Designing a minibinder against QueH

A phenylalanine sits on a helix of our target, at a site where ring-shaped side chains mingle with charged ones. The target is the epoxyqueuosine reductase QueH from Lactobacillales, and the binder is a 63-residue minibinder. Every structure and outcome here is a computer prediction, untested by experiment.

Here is the target: MIDVENILEKMKPNQKINYDWVMQQMVKQWQASDIRPKILMHVCCAPCSTYTLEYLSQWADVTIYFANSNIHPKDEYYRREYVTQKFVHDFNKNTGYSVQFLSAPYEPNEFFKIVHGLEEEPEGGDRCKVCYDFRLDKTAEKAVELGFDYFGSALTISPHKNSQTINTIGIDVQKIYDTQYLPSDLKKNKGYQRSVEMCKDYDIYRQCYCGCIFGAKDQGINLLQIKKDAKAFMSDKDGKEEFPNIRFTFNGKSM

And here is the starting binder: MSISQRFRIARLERRIRYLRRRLDKVFDEAARSPDGSAGLDLSIYLVLRLRDVLRELREARAQ

Here is the predicted structure of the unmutated complex.
Amino acid sequence: MIDVENILEKMKPNQKINYDWVMQQMVKQWQASDIRPKILMHVCCAPCSTYTLEYLSQWADVTIYFANSNIHPKDEYYRREYVTQKFVHDFNKNTGYSVQFLSAPYEPNEFFKIVHGLEEEPEGGDRCKVCYDFRLDKTAEKAVELGFDYFGSALTISPHKNSQTINTIGIDVQKIYDTQYLPSDLKKNKGYQRSVEMCKDYDIYRQCYCGCIFGAKDQGINLLQIKKDAKAFMSDKDGKEEFPNIRFTFNGKSM
Amino acid sequence: MSISQRFRIARLERRIRYLRRRLDKVFDEAARSPDGSAGLDLSIYLVLRLRDVLRELREARAQ
């Protein structure tokens, strides 16, 4: 598989890196080699999945990895999980692609333990960097376990997140695991605009905070109202609505 | 720093130690549970309370 570091070694050391261009170079090399890699792509939510899947599904077999133990309250986590599953289902139906979906276990106390000591950090500071590392690490570990060629993250779709930071973390995580990181800057080349358009087209619930209680409190988000809204949303489903056609299969077995 | 400021700072510091011990217990119990969200409502309360007390302490020390 194409190694991101081989591309970066040919660039000047002080150069700010256009990770959208780097991703496109990797895609061109896949095409030239007539390969279609398997990618495990972390997503935080349905909105960040939209353009990400539209672009990558052309060139790769994509599986969404929903690893978001940072999301609170618990009811909001399950609403975002459901909305993301529904989007993947509808996307496959509309496009003919076969994107698969896999959830990590919800372990929110592990998140609190990992960010211990960073409770006062501002949004976008060191707590958020630890949060990116936590989710990228889980994605890389799962990618090795399940035999994916690349792991990556759709977090770079956000205009509020530093893509240089996210990609640096992804490359560092790559060095720990026997797998490859796919860099991105999905907000570029009108990708953020396209994600907004796709959210309208698919009637996607758009959240108002990144998911963690620290950011929510800093923004003045009413967490009790979030809990009520998420419960009401999920109670309108006939029990648990299932999406069997998107469940990830490994060695012929659904996960 | 005034005597009353010293008493307030000491009280805040004891509160922080108490909240951290409570969090450690919740994390330990959650690690033993098959449900990774066991005790989450308590964790959320304690973490937010801890952040508020840490802010109060920082403000008290800055006076």

That phenylalanine is the target's F112. The binder meets it with two helices joined by a loop, and reaches across to the target's N109 on one side and E120 on the other. Every residue we name with a number above 63 belongs to the target, and the rest to the binder. Each step mutates the baseline, our best design so far, and is compared with it.

Step 1. In the prediction, I44F+R51A+R55K appears to compromise binding severely. All three positions are on the second helix. I44 originally rests against F112 and I213, both arginines form salt bridges with D218, and R51 also hydrogen-bonds to the backbone of F214. The variant cannot be placed reliably, so lost polar contacts and crowding at 44 are only possible explanations.

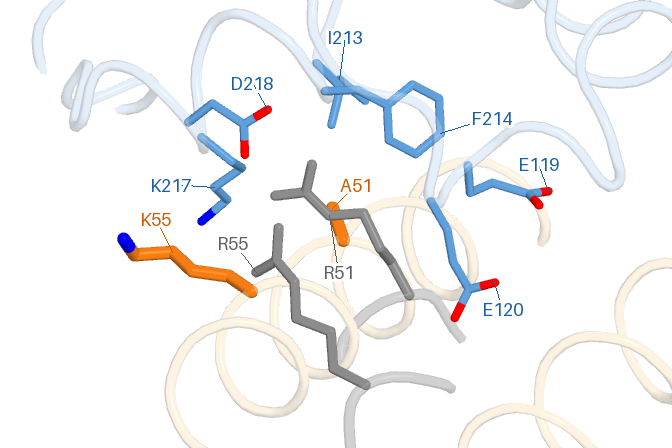
R51A and R55K near the target's E120, F214 and D218, with old side chains gray, new ones orange and target residues blue. These views use one predicted model apiece and draw its polar contacts as dashes; the text follows the consensus of the predictions, so the two can differ.

Step 2. V26A+F27L+R51I yields what is modelled as a much looser binder. On the first helix, V26 only grazes N109, but F27 lies across N109, F112 and K113. Leucine offers less surface than that ring, and isoleucine cannot make the polar contacts of R51. Again no dependable pose emerges, and we cannot separate the three effects.

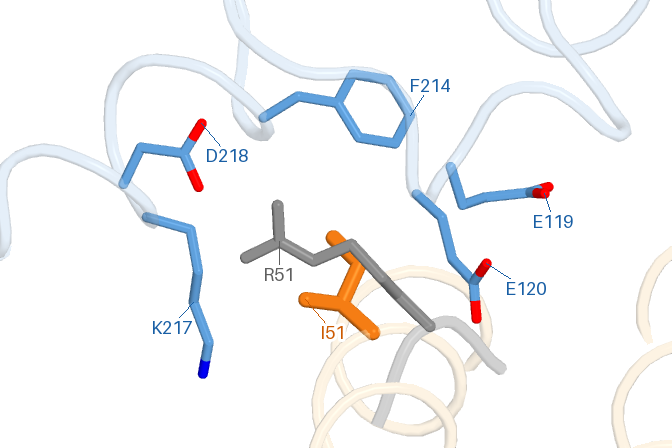
R51I beside the target's E119, E120, F214 and D218.

Step 3. With G36P+L40T, the binder is expected to bind about as before. In the loop, proline settles against E107, which glycine only brushed. On the second helix, L40 contacts H72, Y106, P108 and F112, while the smaller threonine keeps just P108, and I44 picks up H72. Gains and losses may cancel. We keep the starting design.

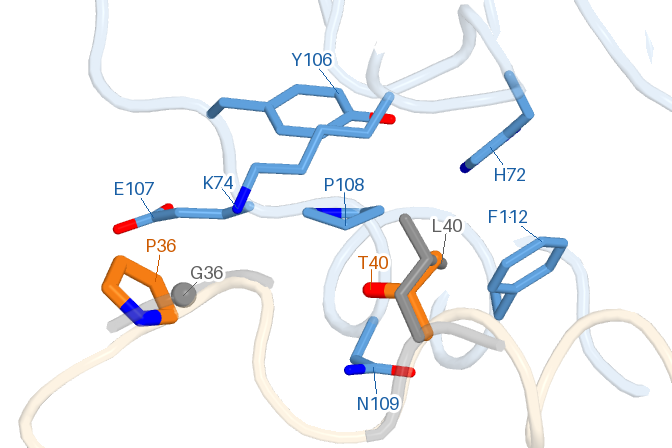
L40T and G36P near the target's H72, Y106, E107, P108 and F112.

Step 4. By the computation, A30S+V47I appears to boost binding. Serine keeps alanine's contact with N109, and its hydroxyl adds a hydrogen bond. Isoleucine, one carbon larger than valine, retains F112 and F214 and reaches I213, a natural match for this nonpolar patch. L40 loses H72 and R51 loses E120 along the way. Either mutation could account for the gain, and both enter the baseline.

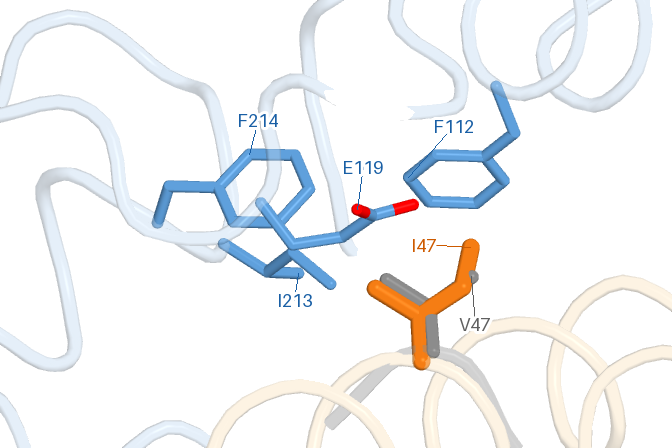
V47I among the target's F112, E119, I213 and F214.

Step 5. I47M+R51E+L54I gives us a far looser binder in the prediction. The mutations replace I47 on the nonpolar patch, R51 beside D218, and L54 against E119 and E120. Glutamate at 51 would put a negative charge among acidic target residues, so repulsion is plausible. With no trustworthy pose and three mutations, that remains an inference.

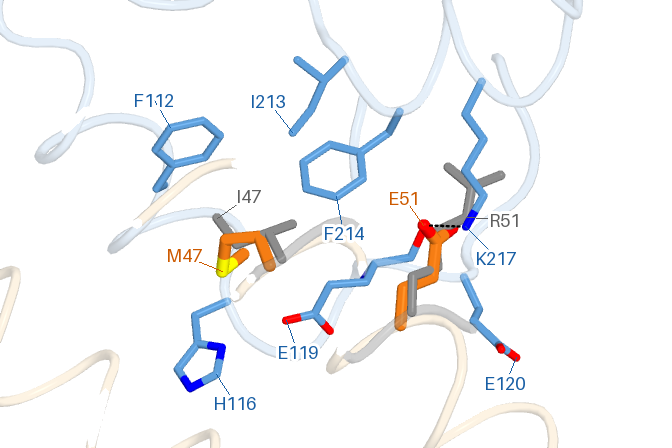
R51E and I47M near the target's F112, E119, E120 and F214.

Step 6. Make L23Q, and the binder is predicted to bind less readily. L23, on the first helix, has no lasting target contact, and glutamine just skims H116 and E119. R20 gains polar contacts, but L40 loses Y106, I47 loses I213 and R51 loses E119. Perhaps leucine supports the packing of the binder's own helices.

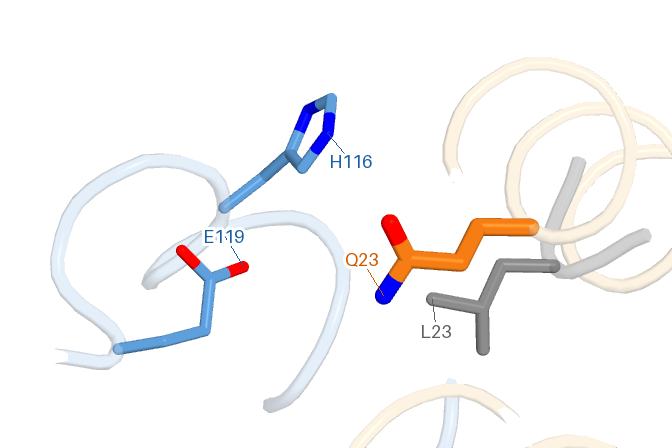
L23Q near the target's H116 and E119.

Step 7. According to the model, D24E appears to be neutral. The aspartate, on the first helix, makes no regular contact with the target. Glutamate carries the same charge one carbon farther and just reaches H116, which F27 now also contacts. The baseline keeps its aspartate.

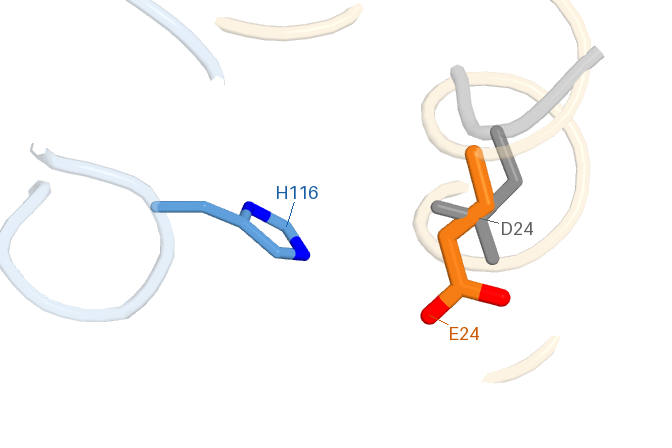
D24E near the target's H116.

Step 8. I44F+I47F+R51W produces a binder computed to be much looser. The two isoleucines fit against F112 and I213, and R51 pairs with D218. Three large rings along one helical face may be more than this surface can accommodate, although the model offers no reliable pose to check.

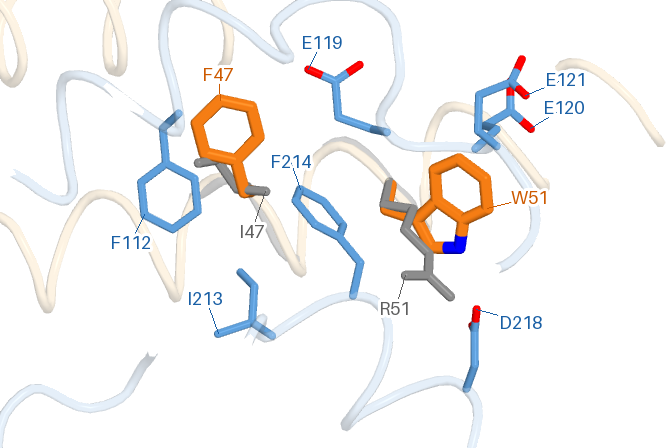
R51W and I47F near the target's F112, I213, F214 and D218, with the variant laid onto the earlier design's pose.

Step 9. With V26I+G36P+R51M, the binder is expected to bind far more readily. Position 26 still only grazes N109, and proline again meets E107, possibly stiffening the loop. Methionine gives up arginine's salt bridge and hydrogen bond to lie against F214 and K217. Meanwhile R20 forms a salt bridge with E119, and D52 with K217. So 51 need not be charged, and a flexible, unbranched nonpolar chain may suit it. We cannot assign the credit to one mutation, and all three go forward.

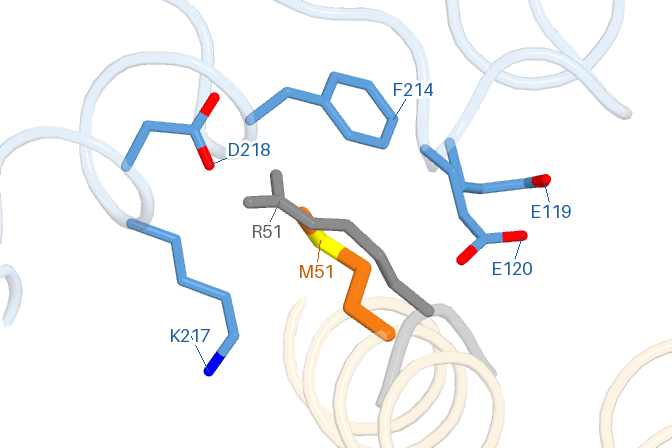
R51M among the target's E119, F214, K217 and D218.

Step 10. On this baseline, D24E appears to boost predicted binding. Aspartate now brushes H116, and the longer glutamate both rests on it and hydrogen-bonds to it. F27 gains H116 too, while L40 loses K74. This mutation was neutral in step 7, so the intervening changes may have brought the histidine within reach. E24 joins the baseline.

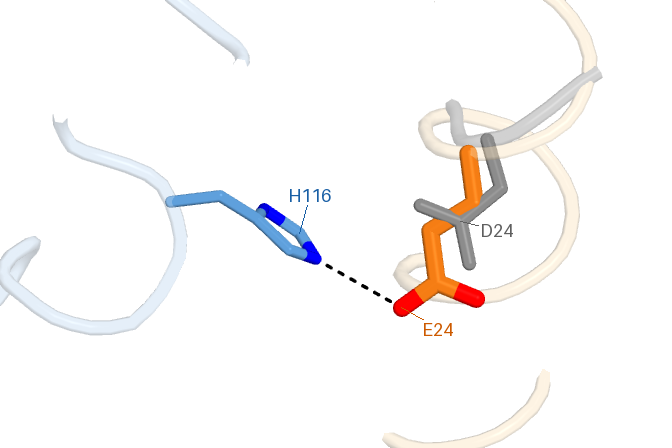
D24E beside the target's H116.

Step 11. L48E+L50I yields a looser binder in the model. Both are on the second helix: glutamate keeps leucine's contact with K217 and adds a salt bridge, while isoleucine stays against E119. But farther away, S37 loses P108 and its hydrogen bond to K74, and L40 loses Y106. The new charge pair apparently fails to compensate.

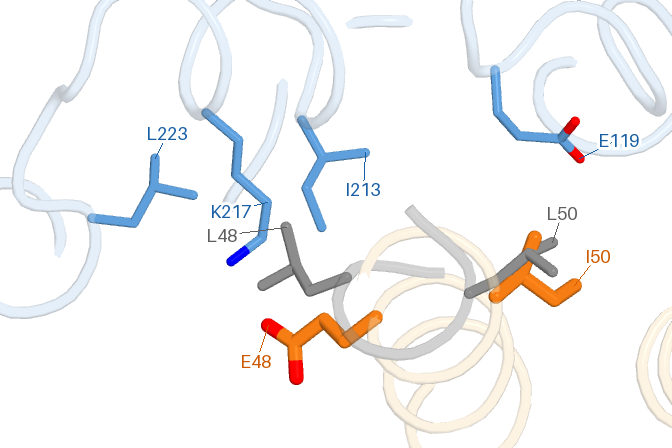
L48E and L50I near the target's E119, I213, K217 and L223.

Step 12. Introduce S43L, and the binder is predicted to bind much less readily. This serine, on the second helix, hydrogen-bonds to N109 and sits against F112. Leucine touches both but cannot form that bond. F27 also loses N109, S37 its bond to K74, and L40 its contact with Y106. The spot seems to need a small polar side chain, with extra bulk displacing the neighbors.

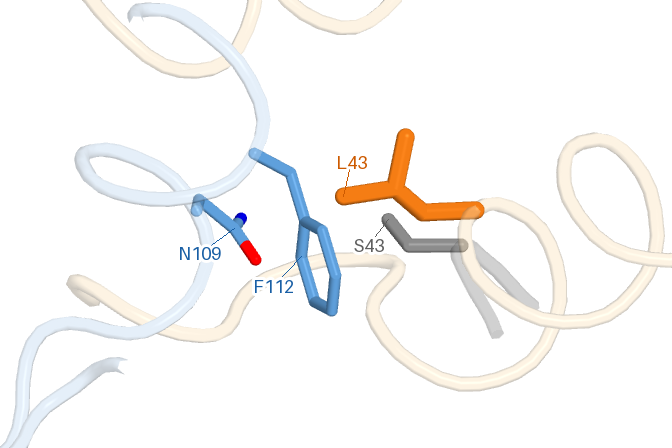
S43L beside the target's N109 and F112.

Step 13. In the calculation, L23Q+A60V appears to compromise binding. L23 by now rests on H116, and so does the glutamine. Position 60, near the end of the second helix, stays clear of the target with either residue. The backbone of P36 gains a hydrogen bond to N109, while F27 loses its contact there.

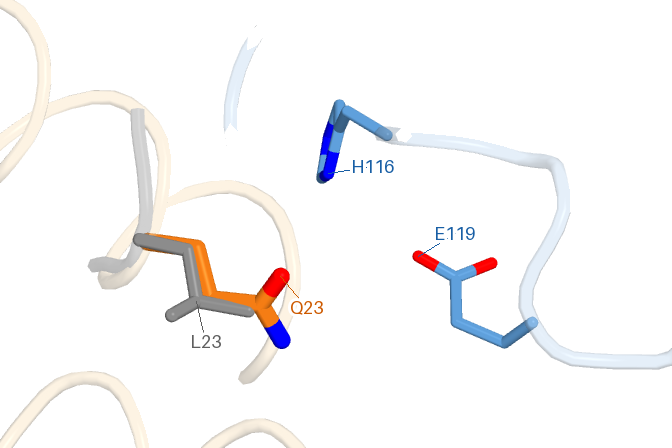
L23Q near the target's H116 and E119.

Step 14. L23Q alone also gives a binder modelled as looser, so A60V is not needed for the decline. Glutamine only skims F112 and H116, and the same exchange occurs at N109. Glutamine has now fared worse whether or not leucine touches the target, which suggests a structural role for this nonpolar side chain.

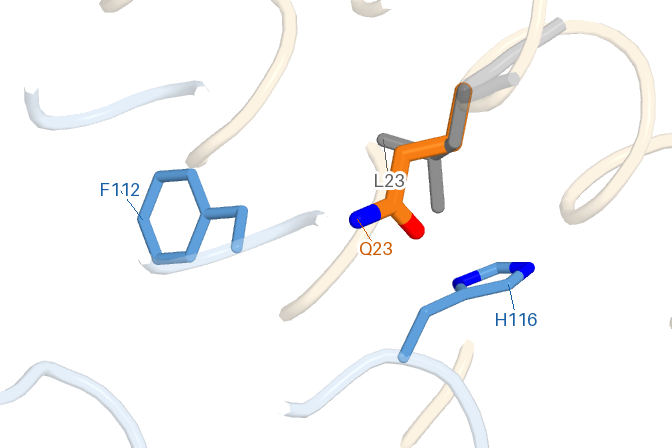
L23Q near the target's F112 and H116.

Step 15. With K25G+S37Q+S43L, the binder is expected to bind far less readily. It adopts a different pose, in which none of the three positions holds a target contact. Gone are the hydrogen bonds from S37 to K74 and from S43 to N109. K25 had no steady contact to lose, though glycine can weaken a helix. S43L was already costly alone, so the other two are hard to judge.

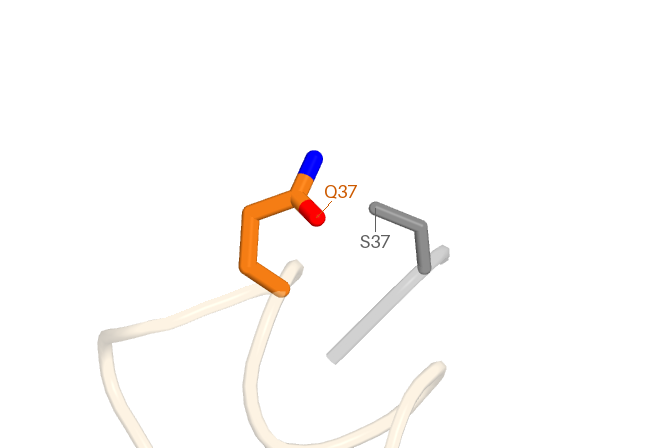
S37Q, with the old binder laid onto the new pose and no target residue near enough to draw.

Step 16. The prediction is that P36A+S37A+L50K greatly compromises binding. The pose changes here as well. The loop loses its contacts with E107, P108 and K74, and position 50 leaves E119, its lysine forming salt bridges with D133 and D137 instead. A weakened loop, the new charge, or both could drive the move.

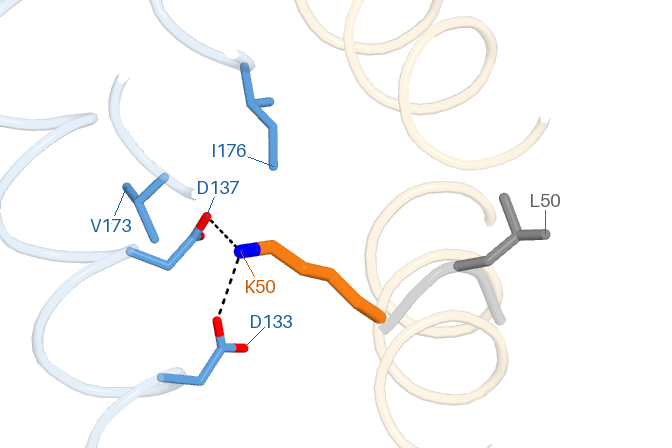
L50K near the target's D133, D137 and I176, with the old binder laid onto the new pose.

Step 17. R58W yields a much looser binder by prediction. Arginine, late in the second helix, forms a salt bridge with E120, whereas the uncharged tryptophan finds no lasting partner. At the far end of the interface, S37 loses K74 and P108, and L40 loses Y106. That salt bridge may help hold the whole helix in position.

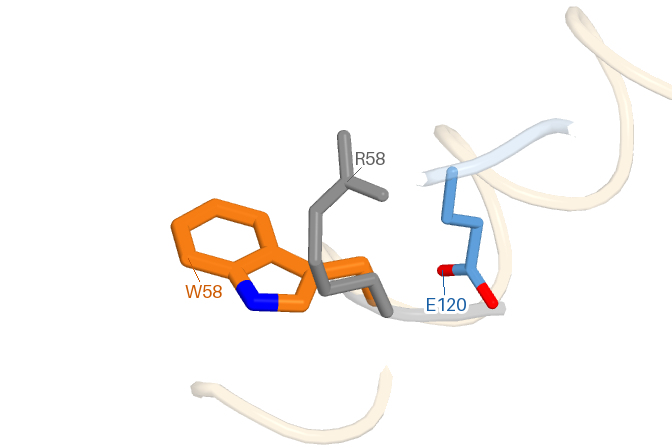
R58W near the target's E120.

The best design is therefore the one from step 10, carrying D24E+V26I+A30S+G36P+V47I+R51M. It is predicted to bind far better than the start, with a confidently modelled interface.

Here is its sequence: MSISQRFRIARLERRIRYLRRRLEKIFDESARSPDPSAGLDLSIYLILRLMDVLRELREARAQ

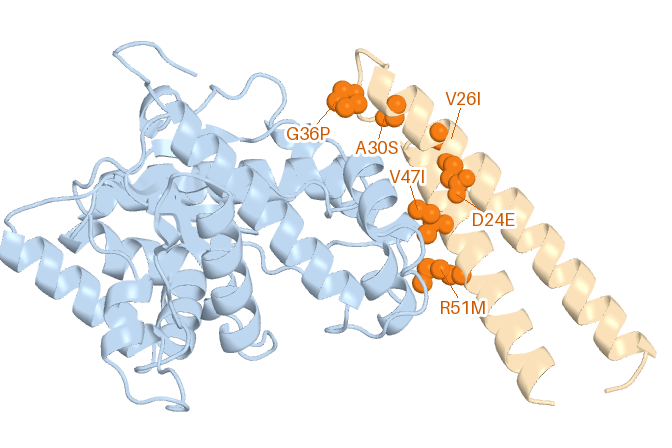
The whole final complex, with the target pale blue, the binder pale orange and the side chains that differ from the start as orange spheres.

So what does this target want? The predictions favor a nonpolar core over its F112, I213 and F214, supplied by the binder's F27, L40, I44, I47 and M51. Apart from the ring at 27, these are medium-sized, nonaromatic side chains. Around that core they favor small hydrogen-bonding residues: serines at 30 and 43 for N109, and at 37 for K74, next to a proline against E107. At the rim they favor E24 reaching H116, R20 and R58 pairing with E119 and E120, and D52 pairing with K217.

The single mutations make the clearest case: keep glutamate at 24, and avoid glutamine at 23, leucine at 43 and tryptophan at 58. More tentatively, since they come only in combinations, avoid clustering rings at 44, 47 and 51, or placing an acid at 51. And when a new salt bridge appears, check the rest of the interface, because several designs predicted to be weaker lose the loop's hydrogen bond to K74 and the contact between L40 and Y106.